# Designing a nanobody against an ABM domain-containing protein

Target, an ABM domain-containing protein (possibly one domain of it): MTDSSATPSSATPDVAPGPAPQPAFEVPYYAVVFTSVRTEGDGGYGETAGRLEELVKDVPGFLGMDTARTPGGLGITVGYFRDEDAIKEWRSNMEHRAAQKRGREEWYESYTLHIAKVERSHGFRT

Starting nanobody, numbered sequentially like the target: QVQLQESGGGLVQAGGSLRLSCAASGNTSELRNMGWYRQAPGKEREFVAAISLRGKTSYADSVKGRFTISRDNAKNTVYLQMNSLKPEDTAVYYCASLNQRYWGQGTQVTVSS

Here is the predicted structure of the unmutated complex.
């Protein structure tokens, strides 16, 4: 998982909606929470994050992704997956594995990753 | 602004086969991963199968080896071939985008013993 914004937008451009969270998907599903602190500099991070976002969207069990990062600070990316097999497929992707290795070497001072089963969810919107 | 319409449901005896179709119309460029879900009376809707835009597939354990999902992107259509049907497969089958933004209205599949 990468620290990239991936919120899909409507093809009806007369209204430009602001950022919105992923919907409360029908349970059960999984949330993979990646929380990180970046090193200084980019080091190719932006290009790799964009490529990884494209690749994760081809995982058939990928539901969506929320991301936020403070400038120079903490970032959180939550990937939503239908089941553990979808997570396993994404983790086994060779380009993703290479990006994880490079991230430990170049992009992140620290990170954690939590894999959680979502048993209940709800949402609100106006 | 995508409409999904299922077809191909019906009554079939156990051991039989059906092929469901899901035709998409409207702004179909928004569609990526697609899937089939089903809901039996009194039960929660459950995942059946998914297919990515490039054709990778995933299946619920209960249908592996019996059901095959496929897609024809030129026709904006997704298919579910259901073989070796069991009474337990009786449900309304829904086509959906896998991010659950778009849903069809469903097609009834009834498997008699």
């Amino acid at each position: 998982m990468t620290d990239s914004s991936a919120t899909p937008s409507s093809a009806t451009p007369d209204v430009a909606p602001g950022p919105a969270p992923q919907p409360a998907f029908e349970v059960p599903y999984y949330a993979v929470v990646f929380t990180s602190v970046r090193t200084e500099g980019d080091g190719g991070y932006g290009e790799t994050a964009g490529r990884l976002e494209e690749l994760v969207k081809d995982v058939p069990g990928f539901l969506g992704m929320d991301t936020a990062r403070t400038p120079g600070g903490l970032g959180i990316t939550v990937g939503y997956f239908r089941d553990e097999d979808a997570i396993k497929e994404w983790r086994s992707n060779m380009e993703h594995r290479a990006a994880q290795k490079r991230g430990r070497e170049e992009w992140y001072e620290s990170y954690t990753l939590h894999i959680a089963k979502v048993e209940r969810s709800h949402g609100f919107r106006t | 602004q995508v409409q999904l319409q299922e077809s191909g449901g019906g009554l079939v005896q156990a051991g039989g086969s059906l092929r469901l179709s899901c035709a998409a119309s409207g702004n179909t460029s928004e569609l990526r991963n697609m899937g089939w879900y089903r809901q039996a009376p009194g039960k929660e809707r459950e995942f059946v199968a998914a297919i990515s835009l490039r054709g990778k597939t995933s299946y619920a354990d209960s249908v592996k080896g019996r059901f095959t999902i496929s897609r024809d992107n030129a026709k904006n259509t997704v298919y579910l071939q259901m073989n070796s049907l069991k009474p337990e497969d009786t449900a309304v089958y829904y086509c959906a985008s896998l991010n659950q933004r778009y849903w069809g209205q469903g097609t009834q599949v009834t498997v008699s013993s």

Every structure and outcome described here is a computational prediction rather than a measurement.

## CDR3 near the target's Phe25

The first design changes the nanobody's Asn99 to Ile and scores below the starting sequence. Asn99 only grazes target Pro23, Phe25 and Leu63. With Ile, the complex cannot be modelled reliably, so the cause is unclear, although a branched, nonpolar side chain may suit this loop poorly.

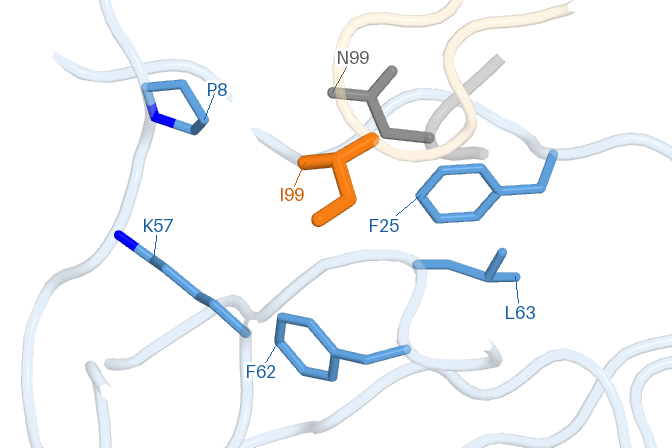
Asn99 to Ile, overlaid on the earlier pose, with the old side chain gray, the new one orange, and target residues including Phe25 and Leu63 blue. Dashes in these pictures mark polar contacts in a single prediction; some don't hold up in repeat predictions, and the text doesn't count them.

## CDR2 along the target's Asp58 and Pro60

Changing Arg54 to Leu in CDR2 leaves the score about level. Both residues rest against target Asp58 and hydrogen-bond to it through their own backbone, which needs no particular side chain. The salt bridge from nanobody Lys56 to target Glu89 disappears at no evident net cost. The starting sequence remains the current lead.

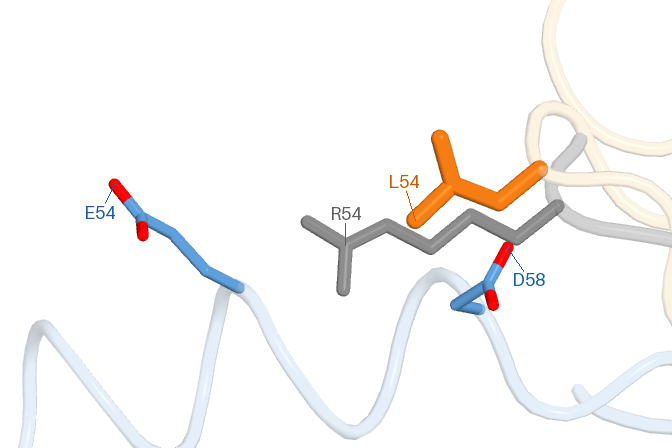
Arg54 to Leu beside target Glu54 and Asp58.

The design with Arg54 to Ser is predicted to bind better and becomes the current lead. Ser keeps the backbone hydrogen bond to target Asp58 and adds another through its hydroxyl. The backbone of nanobody Leu53 also bonds to Asp58, while the Lys56 bridge to target Glu89 is again lost. Since Leu made no difference, the gain probably comes from fitting a small hydrogen-bond donor against the carboxylate, rather than simply removing Arg.

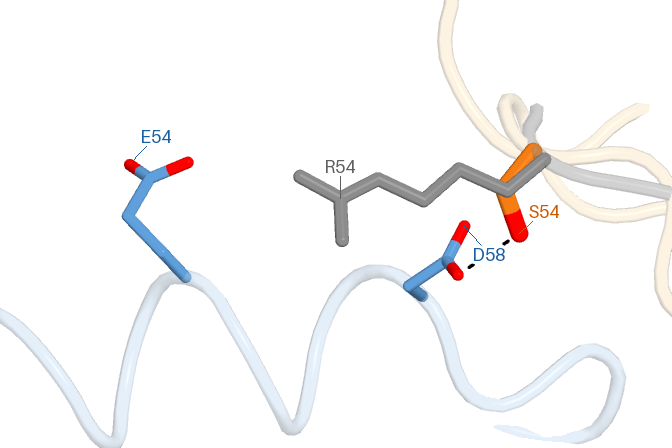
Arg54 to Ser beside target Glu54 and Asp58.

Ile51 to Val, also in CDR2, is computed to be neutral and is not kept. Ile only brushes target Pro60, and the shorter Val makes no consistent contact, so there is little to lose. Nanobody Asn33 now leans on Pro60 without a clear benefit.

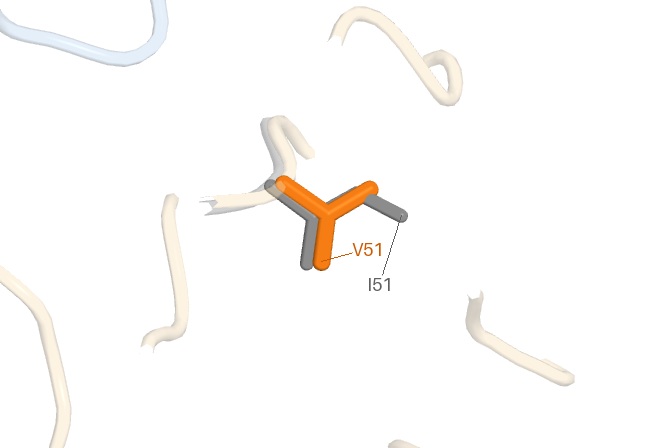
Ile51 to Val, with no target residue close enough to be drawn.

Substituting the nanobody's Ser58 to Ala is computed to be favorable, and this design takes over as the current lead. Both side chains sit against target Pro60, so the contacts alone do not explain the gain. Plausibly, a methyl group suits the nonpolar proline ring better than a hydroxyl that must shed water to approach it.

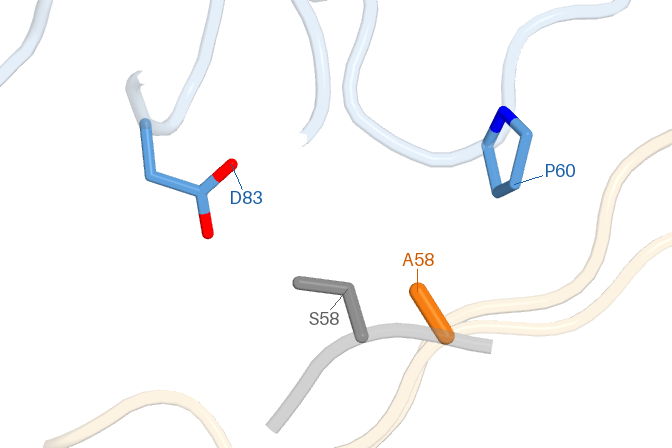
Ser58 to Ala near target Pro60 and Asp83.

## CDR3 and CDR1 at the target's Glu26 and Glu54

With Gln100 to Leu in CDR3, the design scores below the current lead. Gln lies against target Phe25 and Glu26 and hydrogen-bonds to the Glu26 backbone. Leu cannot make that bond and loses steady contact altogether. Elsewhere, nanobody Asn33 exchanges its bond to the target's Lys57 backbone for bonds at Pro60 and Phe62, and nanobody Leu98 leaves target Gly61. The Gln amide appears to help hold CDR3 in place.

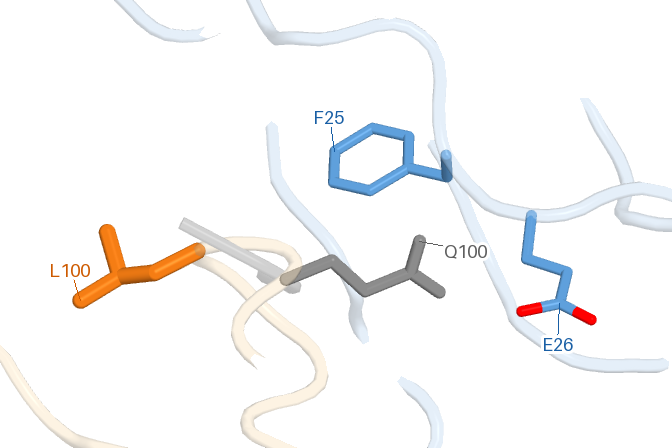
Gln100 to Leu beside target Phe25 and Glu26.

In CDR1, Arg32 to Asp is predicted to bind worse. Arg forms a salt bridge with target Glu54 and lies along target Lys57. Asp barely reaches Lys57 and puts a negative charge near an acidic stretch of helix, which likely explains the drop. Nanobody Ser52 also loses its bond to the target's Asp58 backbone.

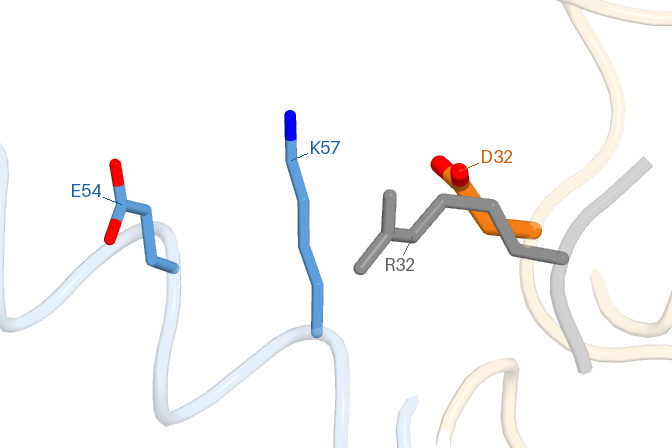
Arg32 to Asp beside target Glu54 and Lys57.

## The middle of CDR2

Ser52 to Arg scores far below the current lead. This CDR2 serine hydrogen-bonds to both the side chain and backbone of target Asp58 while nestling against Asp58 and Pro60. The Arg design yields no trustworthy pose. A positive charge beside Asp might look attractive, but there is probably no room for so long a side chain.

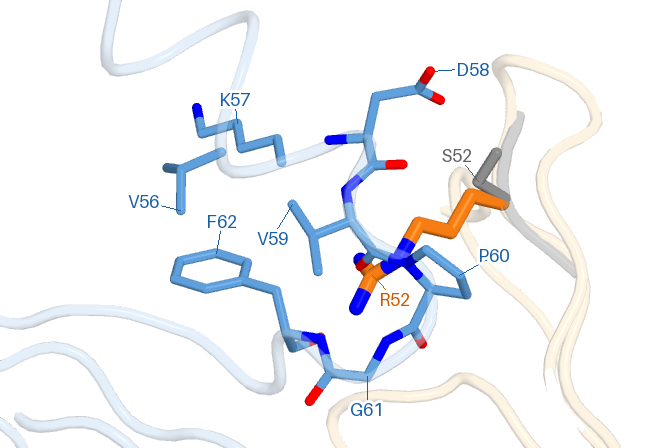
Arg52 in place of Ser, overlaid on the earlier pose near target Asp58, Val59 and Pro60.

## Along the CDR3 loop

The score hardly moves with Arg101 to Met, so the current lead stands. Neither CDR3 residue touches the target consistently, suggesting that the charge here matters little. Nanobody Arg32 stops resting on target Lys57, with no apparent penalty.

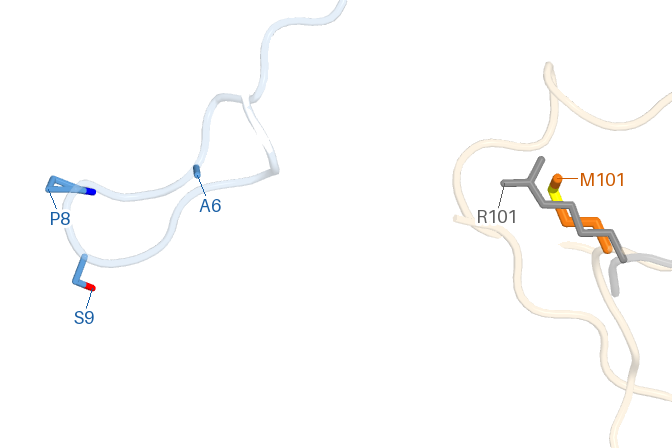
Arg101 to Met near target Ala6, Pro8 and Ser9.

Arg101 to Trp is computed to be unfavorable. Unlike Arg, the large indole reaches target Pro23 and Arg125, but the nanobody also shifts on the target. The new contacts may come at the expense of a better overall fit.

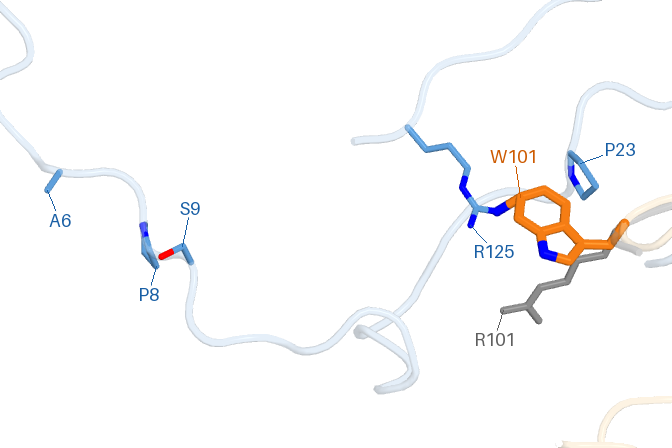
Arg101 to Trp with target residues including Pro23 and Arg125.

The design carrying Leu98 to Met scores above the current lead and replaces it. In CDR3, Leu presses on target Gly61 and Leu63, whereas Met lightly touches the whole stretch from Pro60 to Leu63. Nanobody Gln100 also stops leaning on target Glu26 but keeps its hydrogen bond. These lighter contacts do not account for the gain, though flexible, unbranched Met may settle more easily on this surface.

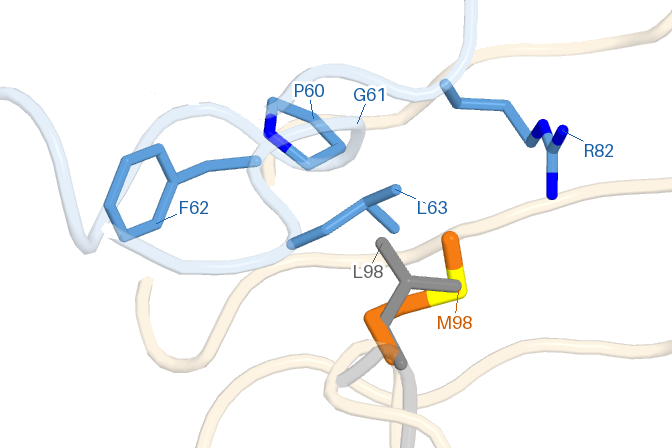
Leu98 to Met beside target Pro60, Gly61, Phe62, Leu63 and Arg82.

## CDR2 around the target's Asp58

Ser52 to Asn is predicted to bind worse than the current lead. Asn keeps the bond to the target's Asp58 backbone but loses the side-chain bond and the contact with Pro60. Nanobody Ser54 loses both its bonds to Asp58, and nanobody Lys56 moves its salt bridge from Asp58 to target Glu89. Even a new bridge from nanobody Arg32 to Asp58 does not compensate. A modest increase in size seems enough to unsettle the network.

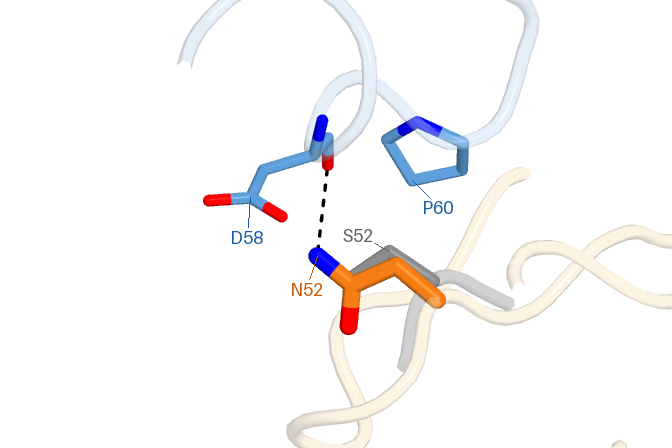
Ser52 to Asn beside target Asp58 and Pro60.

Thr57 to Ser scores on a par with the current lead and is not carried forward. Both nanobody residues merely skim target Pro60, so the missing methyl group probably contributes little.

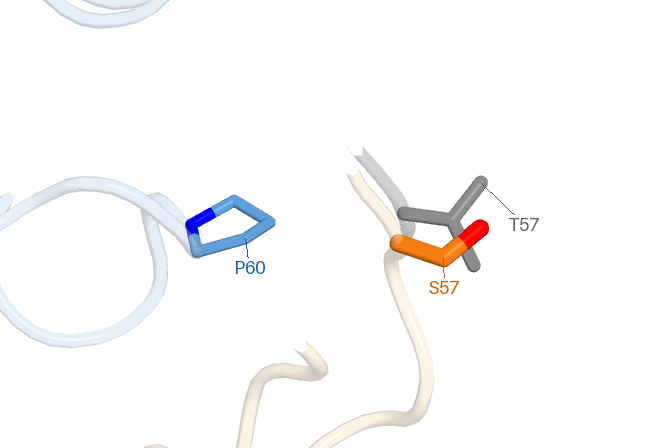
Thr57 to Ser near target Pro60.

Ser52 to Arg, now in the design containing Met98, is computed to be strongly unfavorable. Once more, no dependable pose emerges to replace the one in which Ser bonds to target Asp58. The CDR3 substitution does not appear to relieve the suspected crowding.

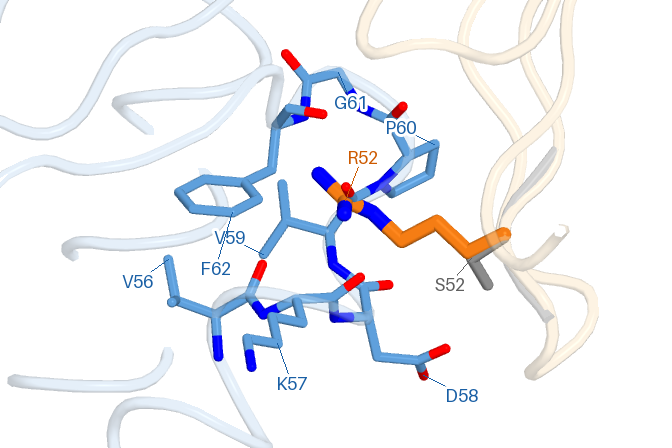
Arg52 in place of Ser, overlaid on the Met98 design's pose near target Asp58, Val59 and Pro60.

## CDR3 against the target's Phe25 and Glu26

Alongside Met98, Gln100 to Leu is predicted to bind much worse. This time Leu retains contact with target Phe25, and nanobody Arg45 gains packing against target Glu26, but the hydrogen bond to the Glu26 backbone is gone. Both Leu100 designs lack that bond, suggesting that nonpolar contact cannot stand in for it.

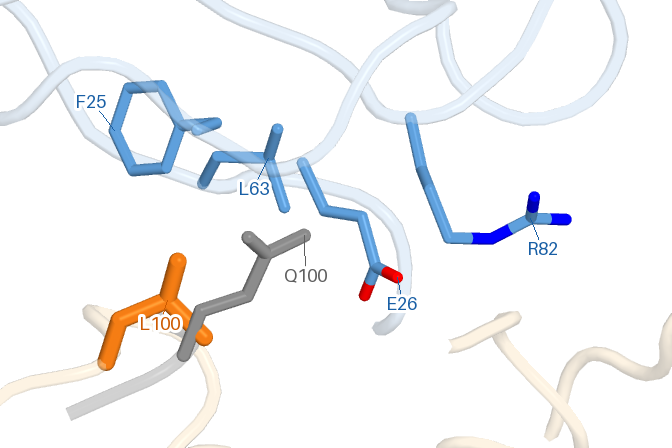
Gln100 to Leu with target Phe25, Glu26, Leu63 and Arg82.

## The CDR2 turn

With Ser52 to His, the design scores far below the current lead. The serine's bonds to target Asp58 and its fit against Pro60 give way to a complex that cannot be placed with confidence. His can hydrogen-bond, but its ring is probably too bulky, consistent with the Arg and Asn results.

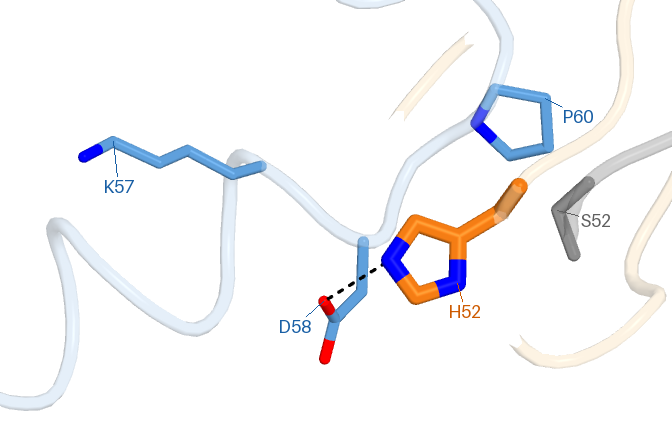
Ser52 to His near target Lys57, Asp58 and Pro60.

Leu53 to Thr is predicted to bind about equally well and is not adopted. Leu has only slight contact with target Asp58, whereas Thr hydrogen-bonds to it. However, nanobody Arg32 ends up close to the similarly charged target Lys57, and the two effects may cancel.

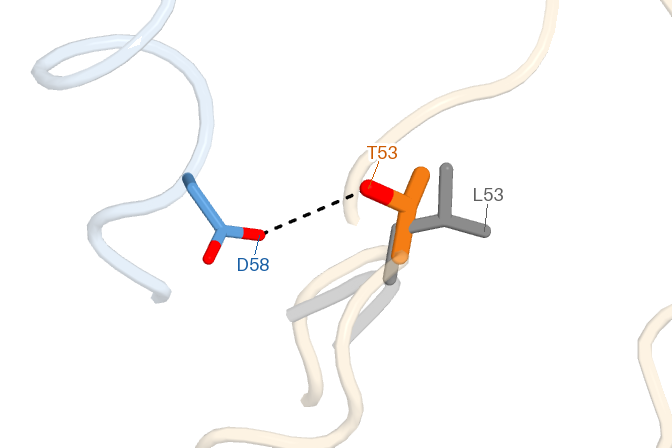
Leu53 to Thr beside target Asp58.

## The whole interface

The best design combines Arg54 to Ser, Ser58 to Ala and Leu98 to Met. It scores far above the starting nanobody, although its predicted interface is only moderately confident.

Final sequence: QVQLQESGGGLVQAGGSLRLSCAASGNTSELRNMGWYRQAPGKEREFVAAISLSGKTAYADSVKGRFTISRDNAKNTVYLQMNSLKPEDTAVYYCASMNQRYWGQGTQVTVSS

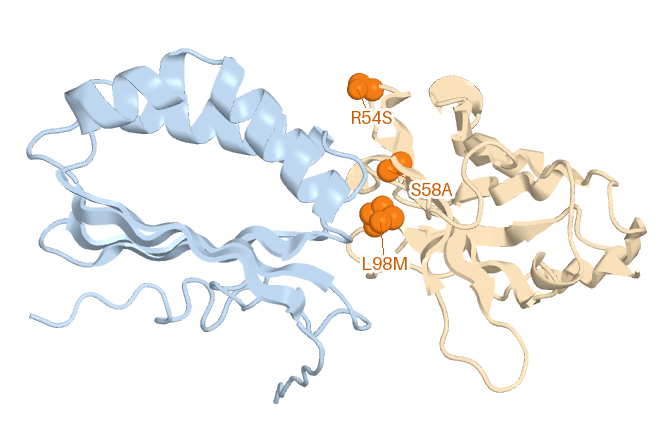
The final complex, with the target pale blue, the nanobody pale orange and the substituted side chains as orange spheres.

The predictions favor small side chains around the target's Asp58 and Pro60. Nanobody Ser52 and Ser54 supply compact hydrogen-bond donors to Asp58, supported by a salt bridge from Lys56, while nanobody Ala50 and Ala58 offer small nonpolar surfaces to Pro60. On either side, the models prefer positive Arg32 opposite target Glu54 and the Gln100 amide at the target's Glu26 backbone. Met is favored over Leu at nanobody position 98, for less certain reasons.

Other modelled contacts persist but are untested by substitution: nanobody Asn33 with the target's Lys57 and Val59 backbone, framework Arg45 and Trp103 with target Glu26, and framework Phe47 with target Arg82.

On the nanobody, the predictions argue against larger residues at 52, Leu at 100, Asp at 32, Ile at 99 and Trp at 101. Positions 51, 53 and 57 tolerate the substitutions tried but gain nothing from them. Above all, the models favor preserving the close hydrogen bonding to target Asp58 and the Glu26 backbone over adding bulk.